Minibinder variants against MhqR

An arginine stands out at the binding site, reaching from a helix of the target into a cluster of acidic side chains on the starting binder. The target is the HTH-type transcriptional regulator MhqR, and the design is an 87-residue minibinder. All structures and binding outcomes here are predicted by a model, and none is measured.

Target sequence: MNKKDTDLINIDPMELTFEVADEIVKVSEIINRFGEECYKKFKLTQVQFKVLYYLYLCGDEGSTSSTLSKKLGVKKPSVTTLIDRMTSKGIVMRQEDKNDRRYTKVIITEEGKDILVDILPDKENFIASLLGVLPEEQMQILYESLVKIRQRLTSYK

Starting binder sequence: SLAEEVRAGIAAAQLLYLSLKQAVSEGKISKDQALSIYEAFEKFVKDKFGDGDEVDDLIVAVESNREKLVSFVNGDDDAEDLLDFDF

Predicted structure:
């Protein structure tokens, strides 16, 4: 192997740390911009997509503004405004809970489900293509490393 | 563009939260100073960008990071991490 700059310059652990952080940010920005283009086709924001996907997982049970406020970490008036806009788009609806008429649940509509069926495969295919440059063993190591870092941040007080 | 400003604001909200958390942890500022700084930022953002679809992501990011900071300075164990990043 030729003596190359990279072989002769052992990466300082501190320098490598900053280079890794920088690459994580760059990759995250690429993924986010692709998501934005996917959402834009359906006139959705990222938050609206997250709420829509969450409600899809809830199924017919749906959710409430109180639960969404807690899950998003935002004030109820902001959630109400968000849901009003999504209702106006026809992708969610409010439904009175038949067991407790004081509760109005929020559920995904058929139009909302159709949008997810269109968006999710494109996002999955993009992610698979992007990360597919890594051998499976490197992908597993990357996943475990990122989870370890995230868990440190979420468990730290 | 507005989209670029929204993305920058989201990043700024997260960076500010983390920076204030670190500065409090290091004793460089008080908990009250951290909250006041973030509230000024939140007011600036809400005044500048207003309301609408185009800023939903920004408003949610600003409010959620405020709640994380509030939980940190109050010492609360808050495991409200239910809507992950979508990718």
């Amino acid at each position: 192997m030729n003596k190359k700059d990279t072989d002769l310059i052992n990466i300082d652990p501190m320098e490598l740390t900053f280079e890794v952080a920088d690459e994580i940010v760059k990759v995250s920005e690429i993924i986010n911009r692709f998501g934005e283009e996917c959402y834009k086709k359906f006139k959705l924001t990222q938050v609206q997509f997250k709420v829509l996907y969450y409600l899809y997982l809830c199924g017919d049970e749906g959710s409430t503004s109180s639960t969404l406020s807690k899950k998003l970490g935002v004030k109820k008036p902001s959630v109400t405004t968000l849901i009003d806009r999504m209702t106006s788009k026809g992708i969610v609806m409010r439904q009175e809970d038949k067991n407790d008429r004081r509760y109005t649940k929020v559920i995904i509509t058929e139009e909302g489900k159709d949008i997810l069926v269109d968006i999710l495969p494109d996002k999955e295919n993009f992610i698979a293509s992007l990360l597919g440059v890594l051998p499976e063993e490197q992908m597993q190591i990357l996943y475990e490393s990122l989870v370890k870092i995230r868990q440190r941040l979420t468990s730290y007080k | 563009s507005l989209a670029e400003e929204v993305r920058a604001g989201i990043a700024a909200a997260q960076l500010l939260y983390l920076s204030l958390k670190q500065a409090v942890s290091e004793g460089k500022i008080s908990k009250d100073q951290a909250l006041s700084i973030y509230e000024a930022f939140e007011k600036f953002v809400k005044d500048k960008f207003g309301d609408g679809d185009e800023v939903d992501d920004l408003i949610v990011a600003v409010e959620s990071n405020r709640e994380k900071l509030v939980s940190f300075v109050n010492g609360d164990d808050d495991a409200e991490d239910l809507l992950d990043f979508d990718f």

Each trial is compared with the reference, the best design so far, which at first is the starting sequence.

Trial 1 is D56T, and its predicted effect on binding is detrimental. Asp56, in the binder's third helix, rests against target Thr45, hydrogen-bonds to Gln48 and forms a salt bridge with Arg85. The threonine variant cannot be placed reliably, so its contacts are unknown, but a short, branched side chain may reach these partners poorly. Asp56 stays.

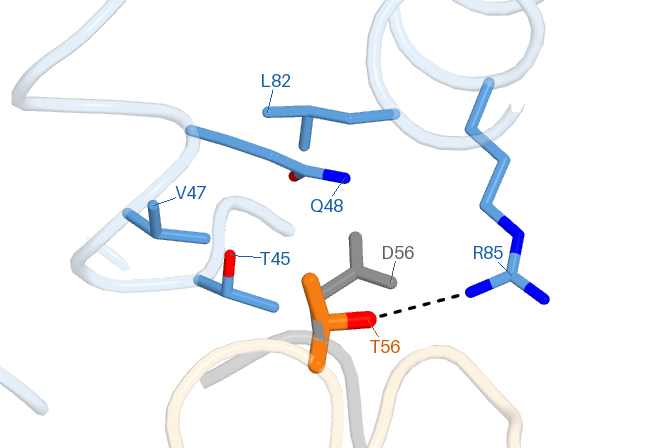
D56T beside target Thr45, Gln48 and Arg85, with the old side chain gray, the new one orange and target residues blue. Throughout, dashed lines are the polar contacts of just the one model drawn; the text follows the consensus of the predictions, so the two can differ.

Trial 2 is R7E, which, per the model, probably leaves recognition of the target intact. Arg7, in the binder's first helix, pairs with target Glu36 but lies near the positive Arg33. Reversing the charge might just exchange which neighbor attracts and which repels, although the variant's placement is too uncertain to tell. The reference keeps Arg7.

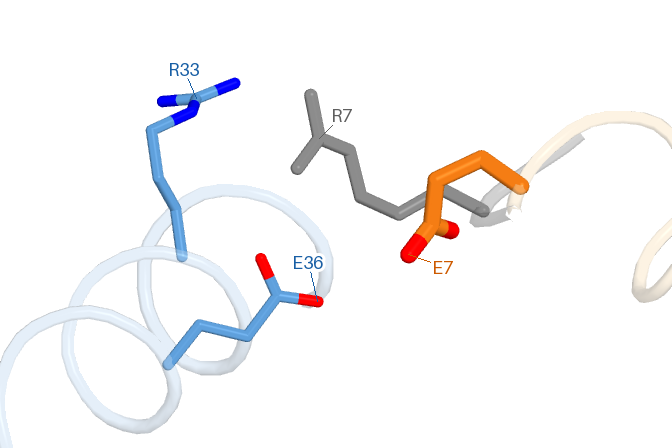
R7E with target Arg33 and Glu36.

In trial 3, the sequence containing D56E is predicted to bind more tightly. Binder Glu56 keeps the links to target Gln48 and Arg85, adds a hydrogen bond to Thr45, and extends its packing to Val47, Gln48 and Leu82. The extra methylene plausibly lets the polar tip reach its partners more comfortably. Farther along, binder Ser64 trades contact with target Gly73 for a hydrogen bond to the Leu72 backbone. D56E is carried forward.

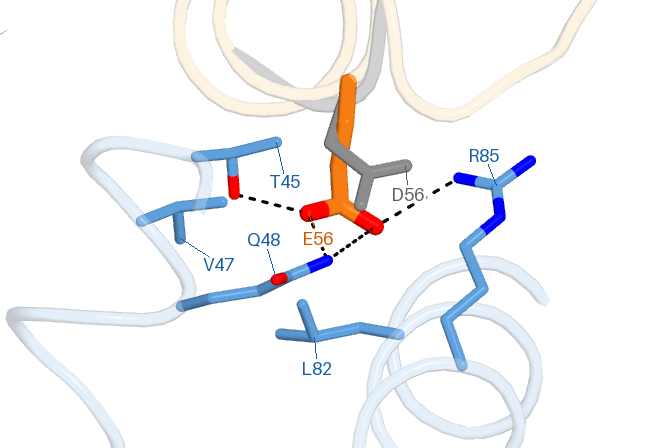
D56E among target Thr45, Val47, Gln48, Leu82 and Arg85.

In trial 4, the E67Y variant is greatly improved in predicted binding. Old and new side chains both lie against target Gly73 from the binder's third helix. Glycine leaves the backbone exposed, and a flat ring may cover it better than a flexible acid does, though the contacts alone do not explain so large a gain. Binder Leu82 also replaces Leu83 against target Leu72, and binder Arg7 comes near target Arg33. This variant becomes the reference.

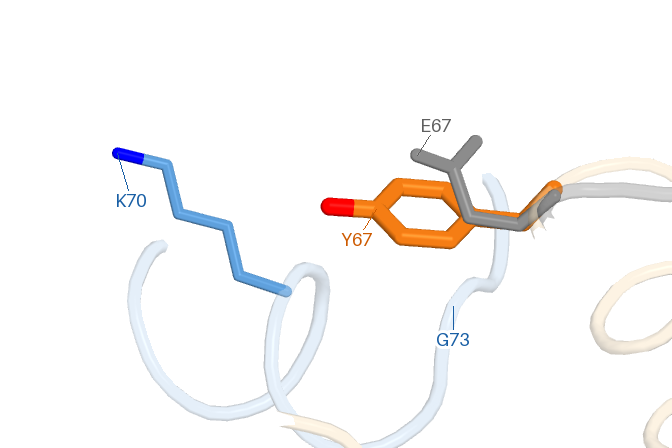
E67Y with target Lys70 and Gly73.

Trial 5 combines D53E and D86N, and the computed effect on binding is favorable. In the loop before the binder's third helix, Glu53 retains the hydrogen bond to target Gln48 and the salt bridge to Lys89, and now also leans on Arg85. In the binder's tail, position 86 gives up a salt bridge with target Lys50, and its backbone bonds to Gln46.

Nearby, the backbone of binder Phe85 bonds to target Lys50, and binder Phe87 meets target Phe34. Binder Asp51 switches from a salt bridge to a backbone hydrogen bond with target Arg85. Neither swap can be credited alone, and both are carried forward.

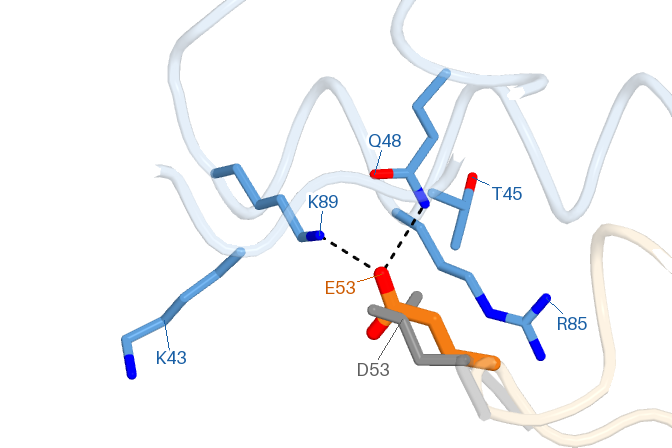
D53E with target Gln48, Arg85 and Lys89.

Trial 6 pairs E56D with S64N, which, per the model, probably impairs recognition. Binder Asn64 makes the same bonds as serine to the backbone of target Leu72 and Gly73. Binder Asp56 keeps its polar partners but no longer presses against target Gln48 and Leu82. The tail shifts too: Asn86 loses its bond to target Gln46, and Phe87 leaves target Ile31 while gaining Phe49 and Lys50. Given trial 3, the shortening at position 56 is the likelier cause. Both swaps are dropped.

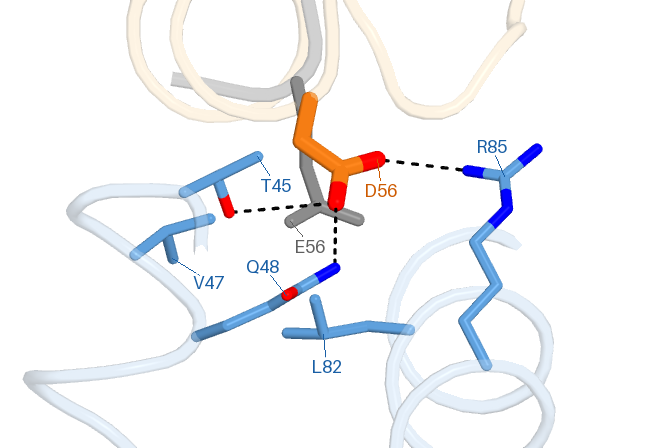
E56D among target Thr45, Val47, Gln48, Leu82 and Arg85.

In trial 7, the sequence containing E53W is expected to bind about as tightly as the reference. Binder Trp53 still lies against target Arg85 but loses the polar links to Gln48 and Lys89. Those links may be worth little in competition with water, or the broad ring may compensate. Glu53 stays.

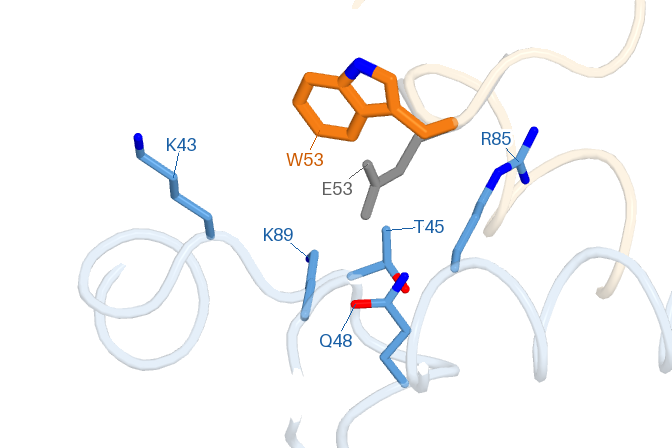
E53W with target Gln48, Arg85 and Lys89.

In trial 8, the E53I variant is essentially unchanged in modelled binding. Binder Ile53 gives up the same polar links and rests on target Thr45 and Arg85. Together with tryptophan, it suggests that contact along Arg85 is enough here, even without a charge. The swap is not kept.

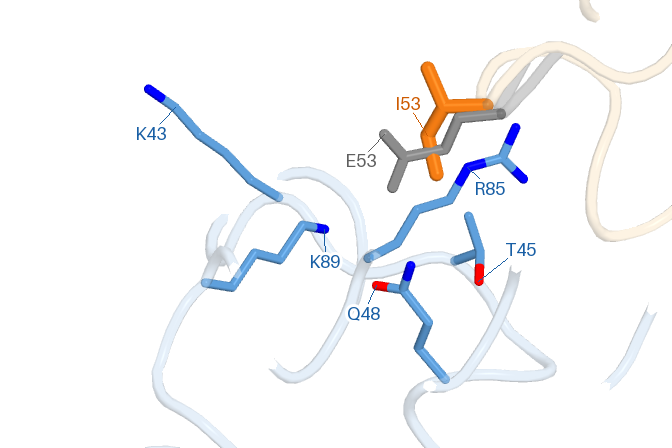
E53I with target Thr45, Gln48, Arg85 and Lys89.

Trial 9 is S25I, and its predicted effect is neutral. Ser25, in the binder's first helix, only grazes target Tyr156, and isoleucine just brushes Lys157. Binder Arg7 also moves away from target Arg33, with no evident benefit. Position 25 seems too peripheral for added hydrophobic bulk to count, and the reference stands.

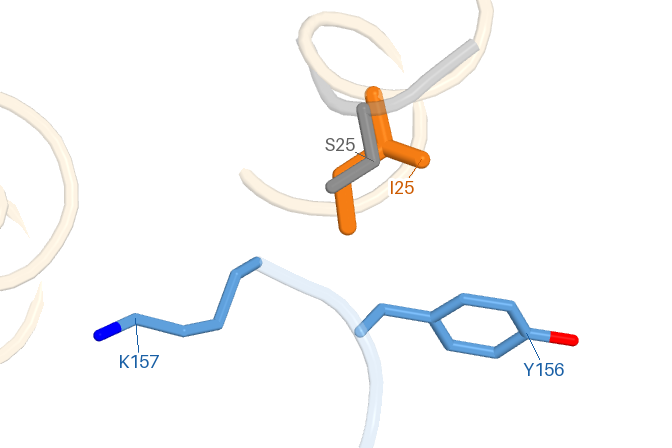
S25I near target Tyr156 and Lys157.

Trial 10 is D51Y, which the model suggests leaves recognition intact. This binder loop residue hydrogen-bonds to target Arg85 through its backbone both before and after the swap, which probably explains why such a different side chain is tolerated. Asp51 is retained.

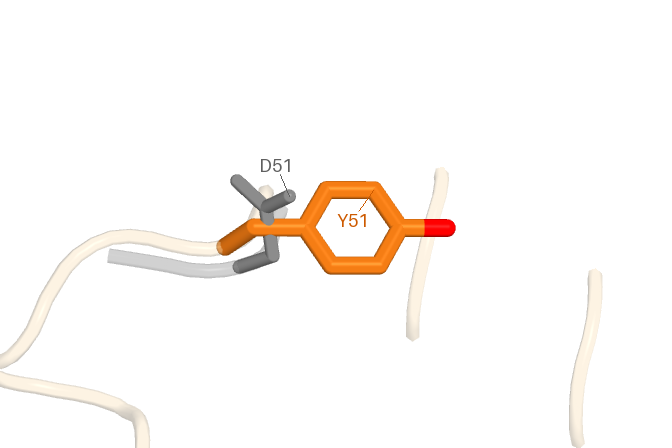
D51Y, with no target residue close enough to be drawn.

In trial 11, the sequence containing D57N is predicted to bind with much the same tightness. Asp57, in the binder's third helix, hydrogen-bonds to the backbone of target Gln46 and Val47, and the similarly shaped asparagine does too. Its contact with target Thr45 lapses, while binder Glu53 picks one up. Hydrogen-bond geometry appears to matter more than charge. Asp57 stays.

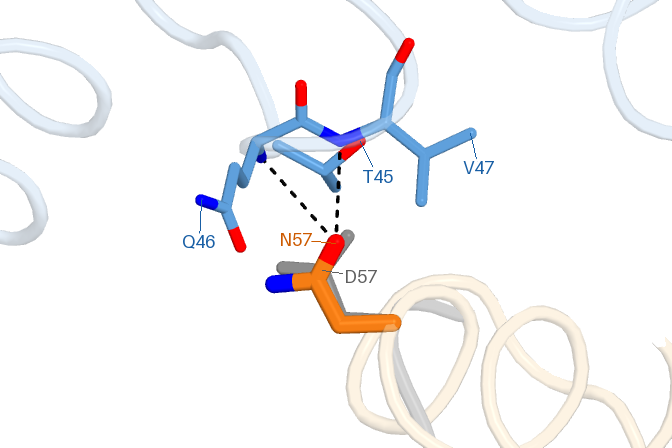
D57N with target Thr45, Gln46 and Val47.

In trial 12, the variant with K21N and E56Q is about unchanged in computed binding. Lys21, in the binder's first helix, bonds to the backbone of target Thr154 and lies on Tyr156, whereas asparagine holds no lasting contact. Binder Gln56 keeps the hydrogen bonds to target Thr45 and Gln48 and still touches Val47, but loses the Arg85 salt bridge and its other packing, including Leu82.

Glutamine is as long as glutamate, so reach may matter more at position 56 than charge or any one packing contact. The paired swap makes this tentative, and neither is adopted.

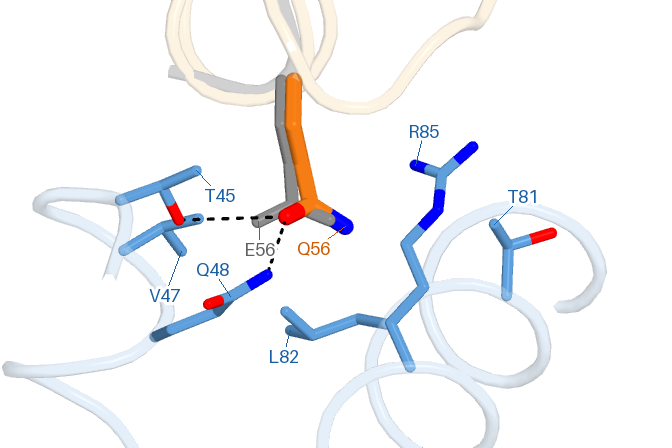
E56Q among target Thr45, Val47, Gln48, Leu82 and Arg85.

Trial 13 joins E53Q and F85K, with a neutral effect on predicted binding. Binder Gln53 keeps target Gln48 and Arg85, turns the Lys89 salt bridge into a hydrogen bond, and adds Thr45 and the Lys43 backbone. In the tail, Phe85 lies against target Lys50 and Tyr53, whereas lysine scarcely reaches Lys50. Binder Lys21 and Phe72 gain packing with target Thr154 and Tyr156, respectively. Gains may offset losses, or neither swap may matter much. The reference is unchanged.

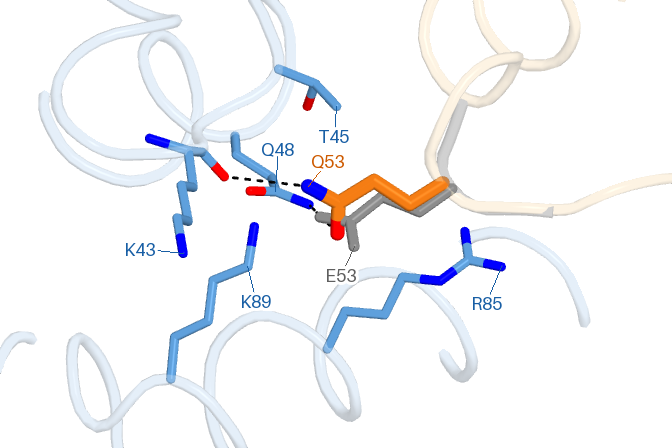
E53Q with target Lys43, Thr45, Gln48, Arg85 and Lys89.

Trial 14 is E42Y, and by the model's estimate recognition is probably unaffected. Glu42, in the binder's second helix, forms a salt bridge with target Lys75. Tyrosine instead lies along that lysine and hydrogen-bonds to it, and binder Lys46 is no longer near its positive charge. This looks like an even exchange, and Glu42 stays.

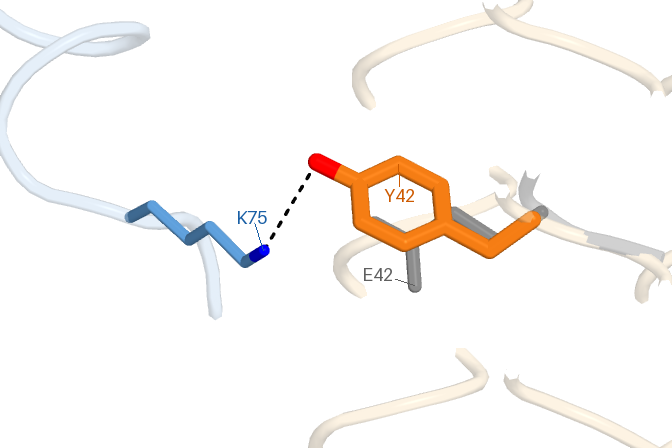
E42Y beside target Lys75.

In trial 15, the sequence containing A23L is expected to bind about as tightly as before. Neither alanine nor leucine at this position in the binder's first helix makes sustained contact with the target, so the added bulk presumably has nothing to engage. Ala23 is retained.

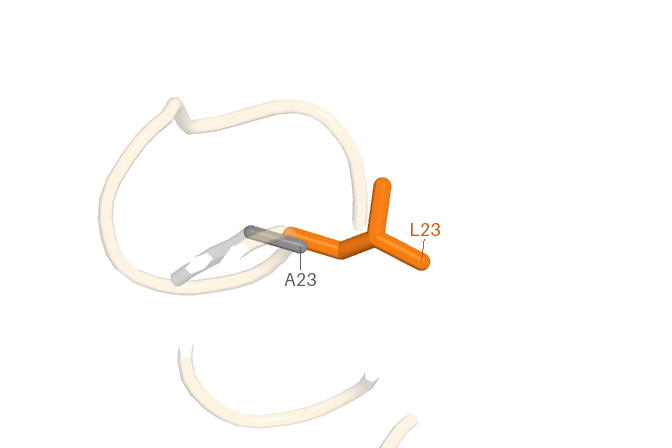
A23L, with no target residue near enough to show.

In trial 16, the variant with E53Q alone is essentially unchanged in predicted binding. Binder Gln53 bonds to target Lys89 and the Lys43 backbone and rests on Thr45 and Arg85, this time without glutamate's bond to Gln48. The charge again appears dispensable, and by comparison F85K probably costs little in trial 13. Glu53 stays.

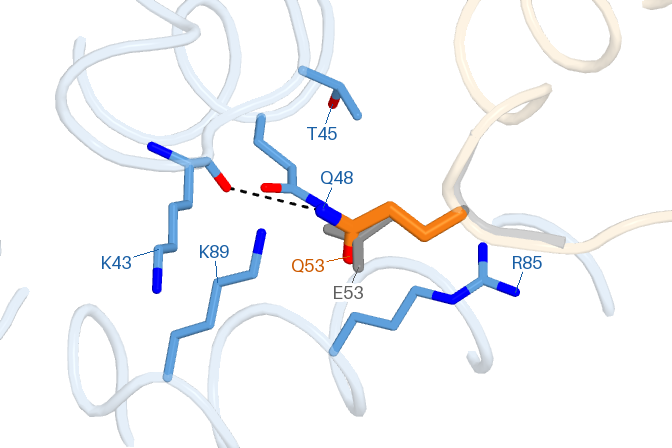
E53Q near target Lys43, Thr45, Arg85 and Lys89.

The best design overall is the reference from trial 5. It carries D53E, D56E, E67Y and D86N, has a confidently modelled interface, and is predicted to bind far better than the start.

Final binder sequence: SLAEEVRAGIAAAQLLYLSLKQAVSEGKISKDQALSIYEAFEKFVKDKFGDGEEVEDLIVAVESNRYKLVSFVNGDDDAEDLLDFNF

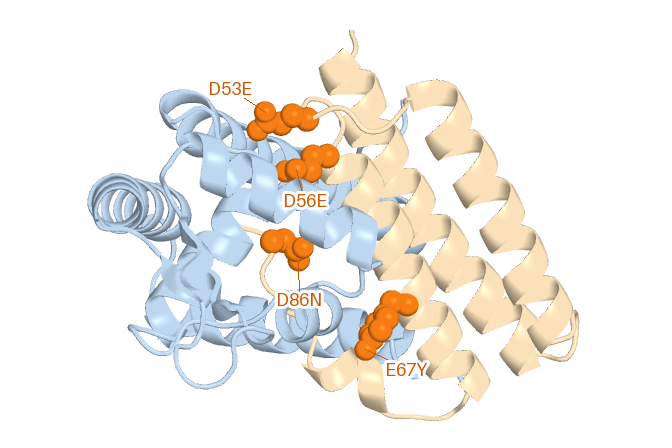
The whole final complex, with the target pale blue, the binder pale orange and side chains that differ from the start as orange spheres.

The predictions favor a binder whose third helix carries the interface. Tyrosine at binder position 67, over target Gly73, gives the largest gain. Position 56 favors a long polar side chain that reaches target Thr45, Val47 and Gln48: glutamate serves, glutamine seems acceptable, and the shorter aspartate and threonine are best avoided. Position 57 accepts aspartate or asparagine against the backbone of target Gln46 and Val47. Binder Val60, Glu63, Leu82, Leu83 and Phe87 supply further modelled contact, though no swap tests them.

The predictions also favor binder Glu53 and Asn86 together over aspartates. Position 53 tolerates varied side chains, all of which lie against target Arg85. Extra bulk at binder positions 23, 25, 42 and 51 brings no predicted benefit. Although the site is rich in lysine and arginine, it appears to reward reach and close fit more than negative charge alone.